Optimizing a nanobody against a ferredoxin domain

The target is a (2Fe-2S) ferredoxin domain-containing protein from Bacillota bacterium.
Target sequence: MTSIYVCIGSGCHLKGSYQIIDKLKKLLASTETPGEIKLAASFCQGCCTEGVVVKINDELIKNVSPDNITAIFEEKVLKRA
Starting nanobody, numbered like the target straight along the chain: QVQLQESGGGLVQPGGSLRLSCSASGSISNFFGRGWYRQALGKQRELVANIYIDGGLYYIDSVKGRFTISRDNAKNMVYLQMNSLKPEDTAVYFCNALLIGESEDGELYDYWGQGTQVTVSS

The predicted pose of the binder on its target:
Amino acid sequence: MTSIYVCIGSGCHLKGSYQIIDKLKKLLASTETPGEIKLAASFCQGCCTEGVVVKINDELIKNVSPDNITAIFEEKVLKRA
Amino acid sequence: QVQLQESGGGLVQPGGSLRLSCSASGSISNFFGRGWYRQALGKQRELVANIYIDGGLYYIDSVKGRFTISRDNAKNMVYLQMNSLKPEDTAVYFCNALLIGESEDGELYDYWGQGTQVTVSS
């Protein structure tokens, strides 16, 4: 099982975080994944000073945006299997 | 469990207005976002507008200035005011609620209504 957490705390850019969540939901509905995927939101990830922070399992990824989340999903979720 | 019910759809002439309403039953203590999606014939469902727990708003570019999303938390209602309607706005409109699970690391759950038809035609 792969866990994806999107930071939605006060230090994150609210507009970007919500758009990232929407894109991830679309990707999960339209893409065959190597296993069960958990999508979650977190209020306290720290260090949200430059773009949205996303955590995939134990890997923290900074500067996530609606423009690059698709590539991150393909690289970190689909290709890791 | 949350159940959503849309109302307010119908047939309208170009330039006209409609107000869509979405009622929700069940607990809303873990409510994160409420929104509207639409699906035109032969197309994928697309986001139209969202309103989030902190009051943040989002609209797609094609409806900015024409559509307004709002909420009434006391009545557990979300509204979409649709002005200056165009034939391109013809679609089935779905209400969406996104909740955060309370006891499971904040997992996100989607709830959907059955949809209401909006048709803009002369």
Structures and outcomes alike are computed, not measured, and any of the predicted effects on binding could be mistaken.

The first mutant combined three swaps in the starting design: F32M in CDR1, Y58Q in CDR2 and D105E in CDR3. With these made, binding to the target was predicted to be poorer, so the start remained the incumbent. In the old model, F32 packed against target I8, Y18 and I21, Y58 lay on target Q19, and D105 touched target Y5 and formed a salt bridge with target K38. The model of the mutant was too uncertain to show what replaced those contacts. One possible reason is the loss of two aromatic rings from the interface, but the three swaps can't be separated.

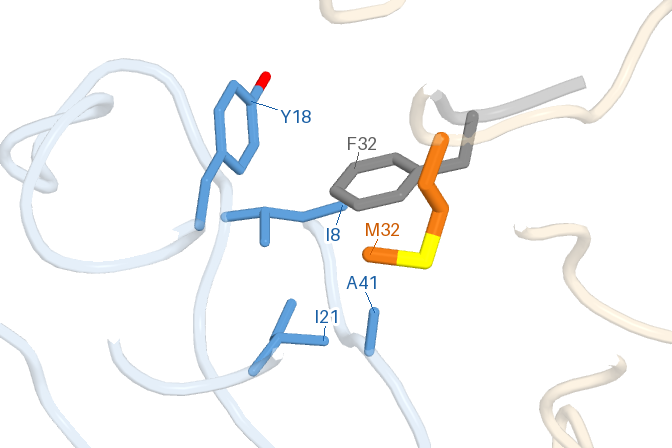
Close-up of F32M laid onto the earlier design's pose, with the old side chain gray, the new one orange and target residues I8, Y18, I21 and A41 blue. Each close-up shows one of several predicted models, with close polar atoms joined by dashes; the text goes by what most predictions agree on, which may be fewer bonds.

The next mutant, again built on the start, carried F32I in CDR1, Y52F in CDR2 and E107L in CDR3. Against the target, this form was predicted to perform on a par with the incumbent, which was kept. I32 held on to target I8 but lost Y18 and I21. F52 still packed on target Y18 and added L14 and K15, while losing the hydrogen bond that Y52 had made to target D22, as it must without a hydroxyl. L107 stayed against target K38, as E107 had. Elsewhere, binder Y37 gained a hydrogen bond to target Y18, and I100 gained contact with target A41. These gains may have offset the losses.

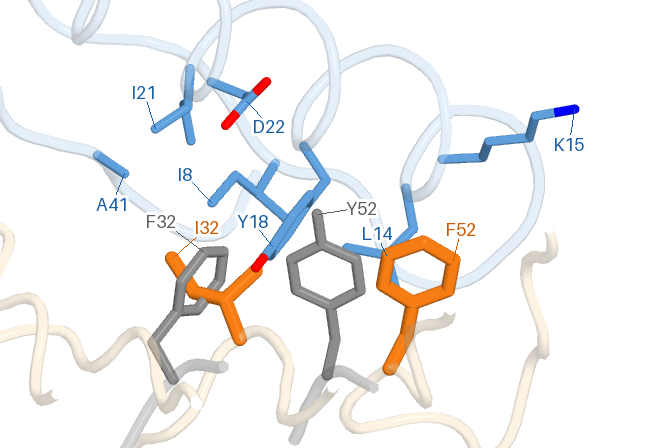
Close-up of F32I and Y52F, with target residues I8, L14, K15, Y18, I21, D22 and A41.

L99I was then tried alone, in CDR3 of the same incumbent. The affinity of this variant, set against the incumbent, was predicted to come out even, and the swap was not kept. L99 had no steady contact with the target, and the mutant's model was too unsettled to place I99 reliably. Leucine and isoleucine are similar in size and equally greasy, so a small effect away from the interface is unsurprising.

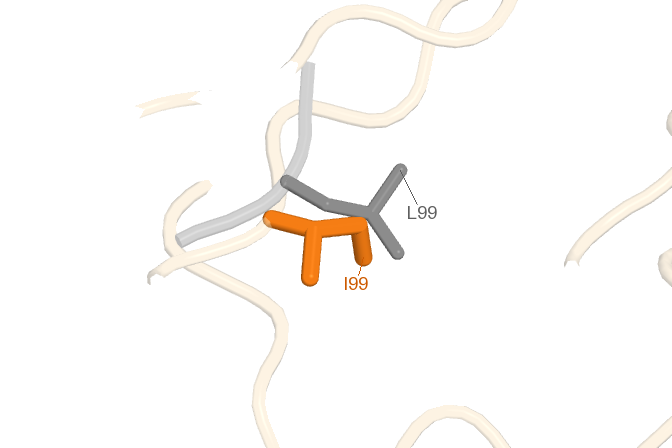
Close-up of L99I, where no target residue is close enough to be drawn.

N50K in CDR2 and E107Y in CDR3 came next, on the unchanged incumbent. With both made, binding to the target was predicted to be comparable, and neither was carried forward. N50 had hydrogen-bonded to target D22; K50 formed a salt bridge with it but also brought its positive charge close to target K25. Y107 kept E107's packing on target K38, added A40 and gained a hydrogen bond to target S3, while neighboring D105 lost its salt bridge with K38. The mixture of gains and losses fits a level result.

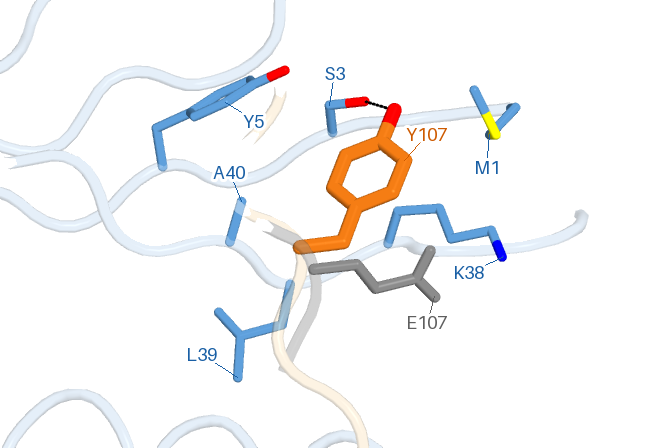
Close-up of E107Y, with target residues M1, S3, Y5, K38, L39 and A40.

Another mutant of the start joined F32V in CDR1, I53R in CDR2 and L108I in CDR3. Against the target, this form was predicted to perform better than the incumbent, and all three swaps were carried forward. V32 packed on target Y18 and F43, where F32 had touched I8, Y18 and I21. I53 had made no steady contact, whereas R53 lay against target L14 and F43. I108 kept the packing of L108 on target I21, L39, A40 and A41, though the backbone hydrogen bond to L39 was no longer seen. Y37 also gained a hydrogen bond to target Y18, and I100 reached target A41. The new contact from R53 may have helped, but no single swap can be credited.

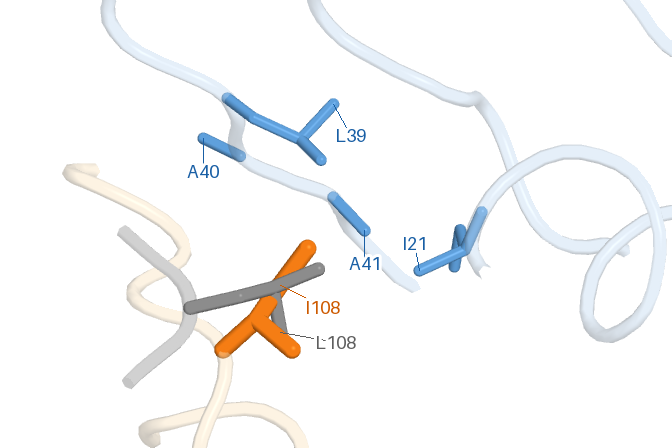
Close-up of L108I, with target residues I21, L39, A40 and A41.

On this new incumbent, G106H was tried alone in CDR3. The affinity of the variant, set against the incumbent, was predicted to come out far behind, so G106 stayed. This glycine paired backbone to backbone with target A41. The modelling could not settle where H106 would go. Glycine has no side chain, so the bulk of histidine may not have fitted this close contact in that arrangement.

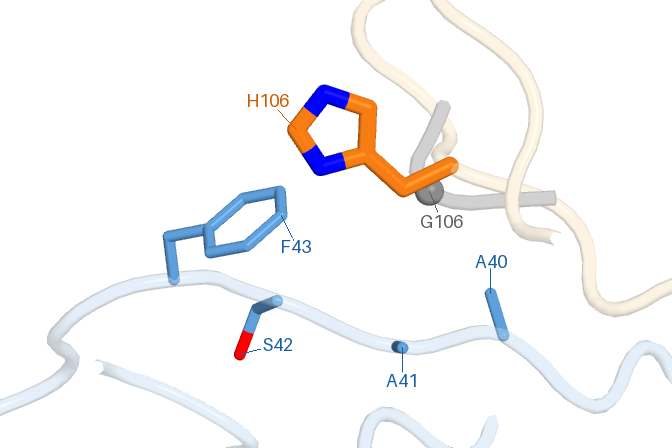
Close-up of G106H, with target residues A40, A41, S42 and F43.

The following mutant put N50V and Y58V in CDR2 together with G106S in CDR3. With all three made, binding to the target was predicted to be much poorer, and the incumbent stood. N50 had packed on and hydrogen-bonded to target Y18, Y58 had rested on target K15, and G106 had kept its backbone bond to A41. None of the replacements could be placed with confidence. Valine cannot make a side-chain hydrogen bond, so the loss at position 50 may have contributed, alongside whatever the other two did.

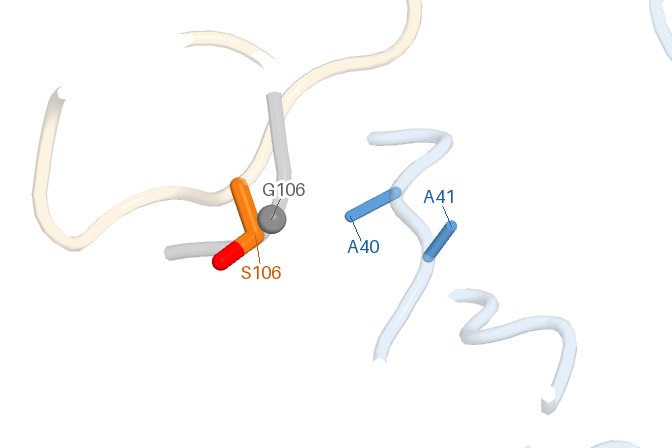
Close-up of G106S, with target residues A40 and A41.

N30R in CDR1, L57Y in CDR2 and D105N in CDR3 were the next combination. Against the target, this form was predicted to perform far worse than the incumbent, which was retained. N30 had only grazed target F43, and L57 had no steady contact. D105 made a hydrogen bond to target Y5, but through its backbone, which a side-chain swap would not directly remove. With the new positions unresolved, the contacts don't explain so large a drop.

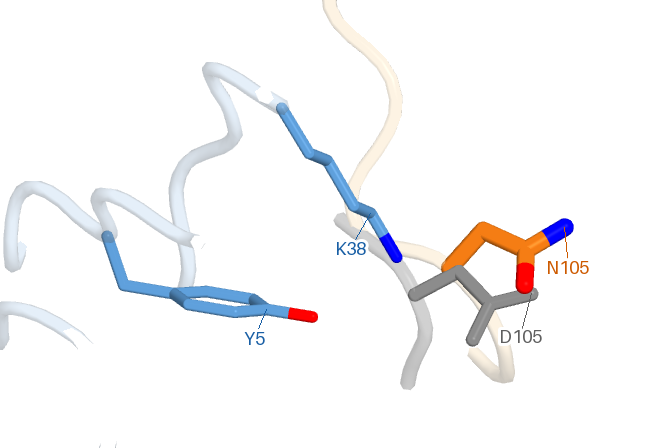
Close-up of D105N, with target residues Y5 and K38.

V32T and G33V in CDR1 were then paired with I100G in CDR3. The affinity of this variant, set against the incumbent, was predicted to come out far behind, and nothing was kept. V32 had packed on target Y18 and F43, G33 had just brushed Y18, and I100 had covered target I8, A41 and F43. No dependable placement emerged for the new residues. Replacing I100 with glycine removes a greasy side chain from a greasy patch, a likely part of the loss, though not one that was isolated.

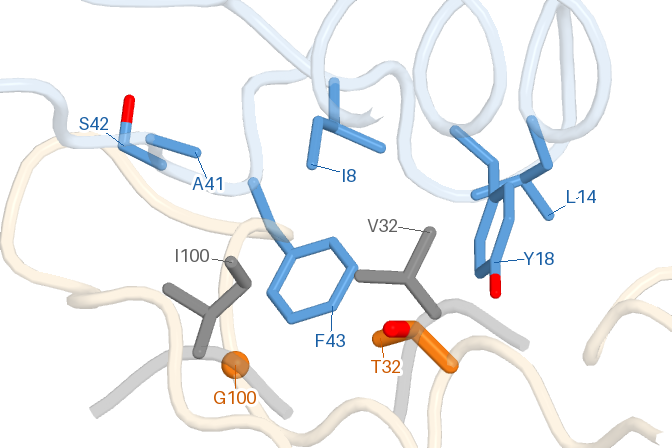
Close-up of V32T and I100G laid onto the earlier design's pose, with target residues I8, L14, Y18, A41, S42 and F43.

G33A, a single swap in CDR1, followed on the same incumbent. With it made, binding to the target was predicted to be much poorer, and G33 was kept. The glycine lay at the edge of target Y18, with only slight contact, and the model gave no clear position for A33. The swap adds just one methyl group, so a tight fit in that pose is a possible cause, but the contacts alone don't account for the size of the effect.

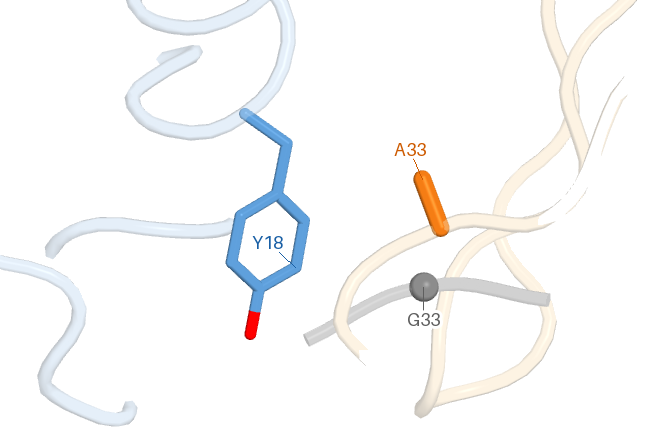
Close-up of G33A, with target residue Y18.

The next mutant had D54K and Y58L in CDR2 and I108F in CDR3. Against the target, this form was predicted to perform far worse than the incumbent, which stayed in place. D54 had packed on target L14, Y58 on K15, and I108 on I21, L39, A40 and A41. The replacements had no trustworthy positions. Phenylalanine is bulkier than isoleucine and may not have fitted among those four residues, but the other swaps could be equally to blame.

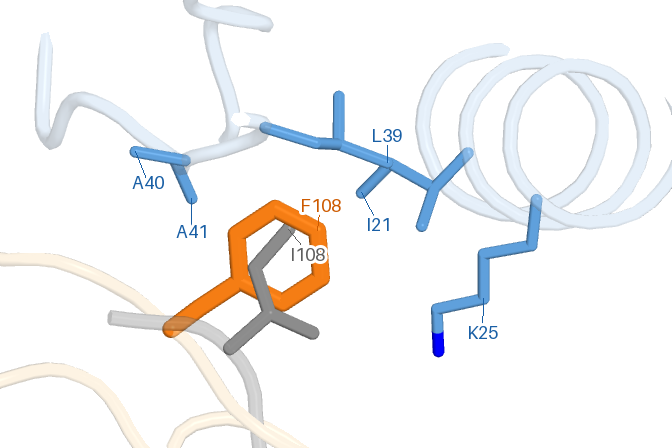
Close-up of I108F, with target residues I21, K25, L39, A40 and A41.

G106H returned, this time with Y58E in CDR2. The affinity of the pair, set against the incumbent, was predicted to come out ahead, and both swaps were carried forward. The whole binder shifted on the target. H106 kept the backbone bond to target A41 and packed on A41 and F43. E58 left K15 for a salt bridge with target K26, although its negative charge also sat near D22. Y52 gained packing on Q19 and a hydrogen bond to D22, and V32 exchanged F43 for I21; Y37 lost its bond to Y18, and N50 its packing there. The shifted pose may have made room for the histidine.

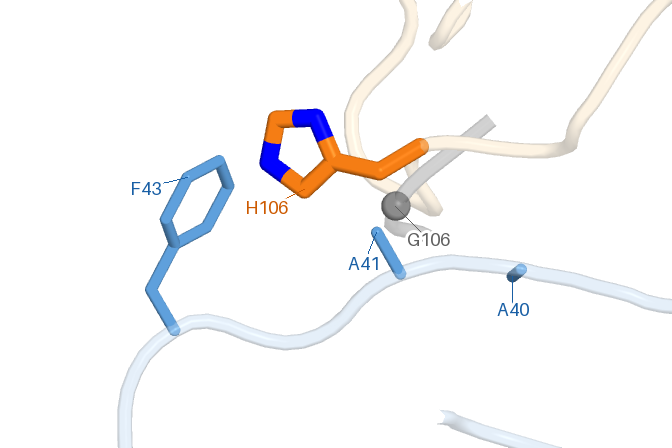
Close-up of G106H in the mutant that also carries Y58E, with target residues A40, A41 and F43.

G33A was also tried again, alone, on this shifted incumbent. With it made, binding to the target was predicted to be better, and A33 was kept. Neither G33 nor A33 had a steady contact with the target here, so the contacts don't explain the gain. Since the same swap had fared badly before the shift, its effect seems to depend on the pose.

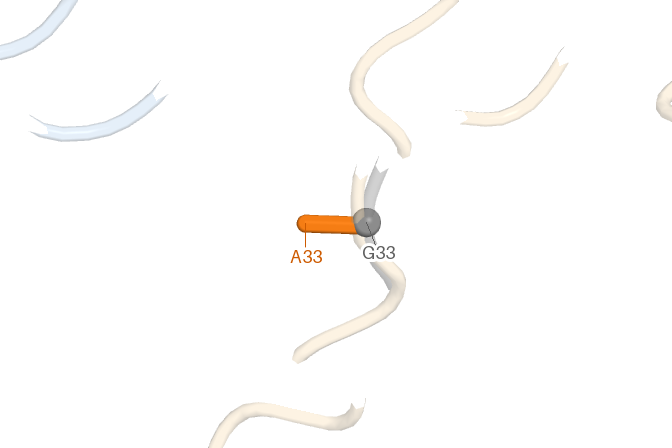
Close-up of G33A on the shifted design, where no target residue is close enough to be drawn.

G56T in CDR2 was next combined with L99I and S103D in CDR3. Against the target, this form was predicted to perform better than the incumbent, and all three swaps were carried forward. T56 lightly touched target Q19, just as G56 had, while positions 99 and 103 had no steady contact before or after. The contacts give no reason for the improvement, and the swaps were not separated. L99I alone had made no clear difference in the starting design.

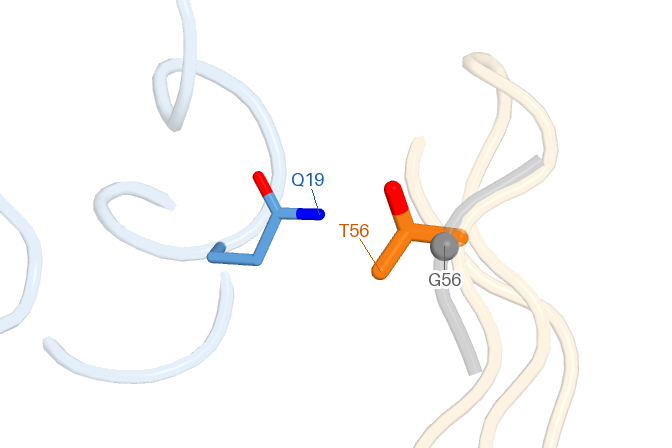
Close-up of G56T, with target residue Q19.

Y52F in CDR2 was then joined by L98D and H106N in CDR3. The affinity of this variant, set against the incumbent, was predicted to come out behind, and none was kept. F52 held the packing on target Y18, Q19 and D22 but lost the hydrogen bond to D22. L98 had packed on D22 and K25; D98 instead placed a negative charge near that of D22. N106 kept the backbone bond to A41 but lost contact with F43. D110 gained a salt bridge with target K25, evidently not enough to compensate. Repulsion between D98 and D22 may be one cause.

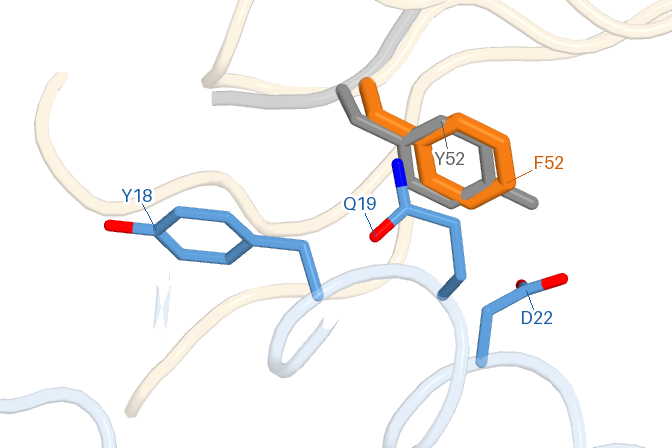
Close-up of Y52F, with target residues Y18, Q19 and D22.

R53I in CDR2 was combined with L98Y and D110Q in CDR3, again on the incumbent. With these made, binding to the target was predicted to be much poorer, and the incumbent was unchanged. R53 had packed on target Y18, L98 on D22 and K25, and D110 on K25. The new side chains could not be placed reliably. D110Q removes a negative charge beside a positive lysine, which may have hurt, though the trio leaves its share unknown.

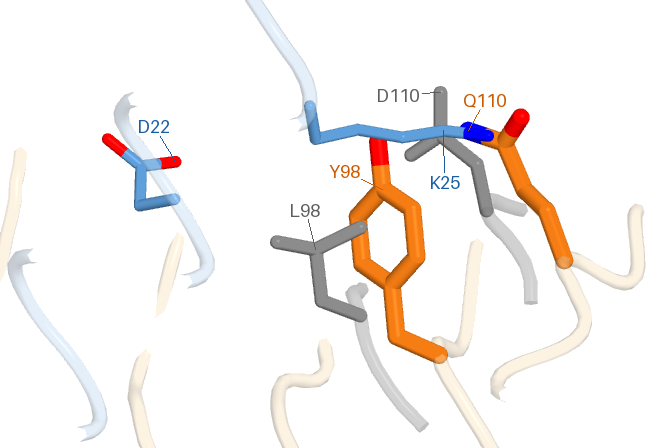
Close-up of L98Y and D110Q, with target residues D22 and K25.

The best design overall was therefore the incumbent carrying F32V, G33A, I53R, G56T, Y58E, L99I, S103D, G106H and I108I's parent swap, L108I, and it was predicted to bind far better than the start.
Final sequence: QVQLQESGGGLVQPGGSLRLSCSASGSISNFVARGWYRQALGKQRELVANIYRDGTLEYIDSVKGRFTISRDNAKNMVYLQMNSLKPEDTAVYFCNALIIGEDEDHEIYDYWGQGTQVTVSS

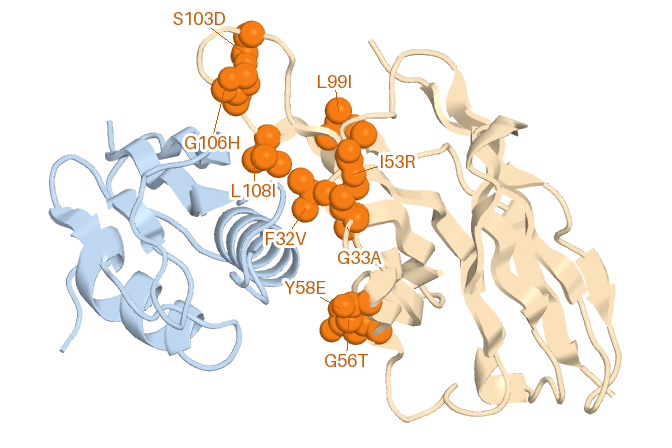
The whole final complex, with the target pale blue, the binder pale orange and the side chains that differ from the start shown as orange spheres.

Taken together, the predictions favor a binder that lines CDR3 along the target's strand at K38 to A41 and rests CDR1 and CDR2 on the helix around Y18, I21 and D22. At 108, a branched, greasy isoleucine suits the pocket of I21, L39 and A40; phenylalanine appeared only in a losing trio. At 106, the backbone bond to A41 matters, and histidine can add packing on F43, but only the shifted pose seemed to accept it. Acids at 105 and 110 suit lysines K38 and K25, whereas 107 tolerated leucine or tyrosine in mixed mutants. Position 100 probably needs a greasy side chain against A41.

On the helix side, a small greasy residue at 32, a polar one at 50 that can reach D22, and tyrosine at 52, which both packs and hydrogen-bonds, look favorable. Arginine at 53 came in with a gain and left with a loss, each time in company. Leucine at 98 looks better than aspartate, which sits too near D22, or tyrosine, though neither was tested alone. Glutamate at 58 came with an improvement, despite its own closeness to D22. What to avoid, on this evidence, is extra negative charge by D22, lost greasy contact in CDR3, and the assumption that a swap rejected in one pose will fail in another.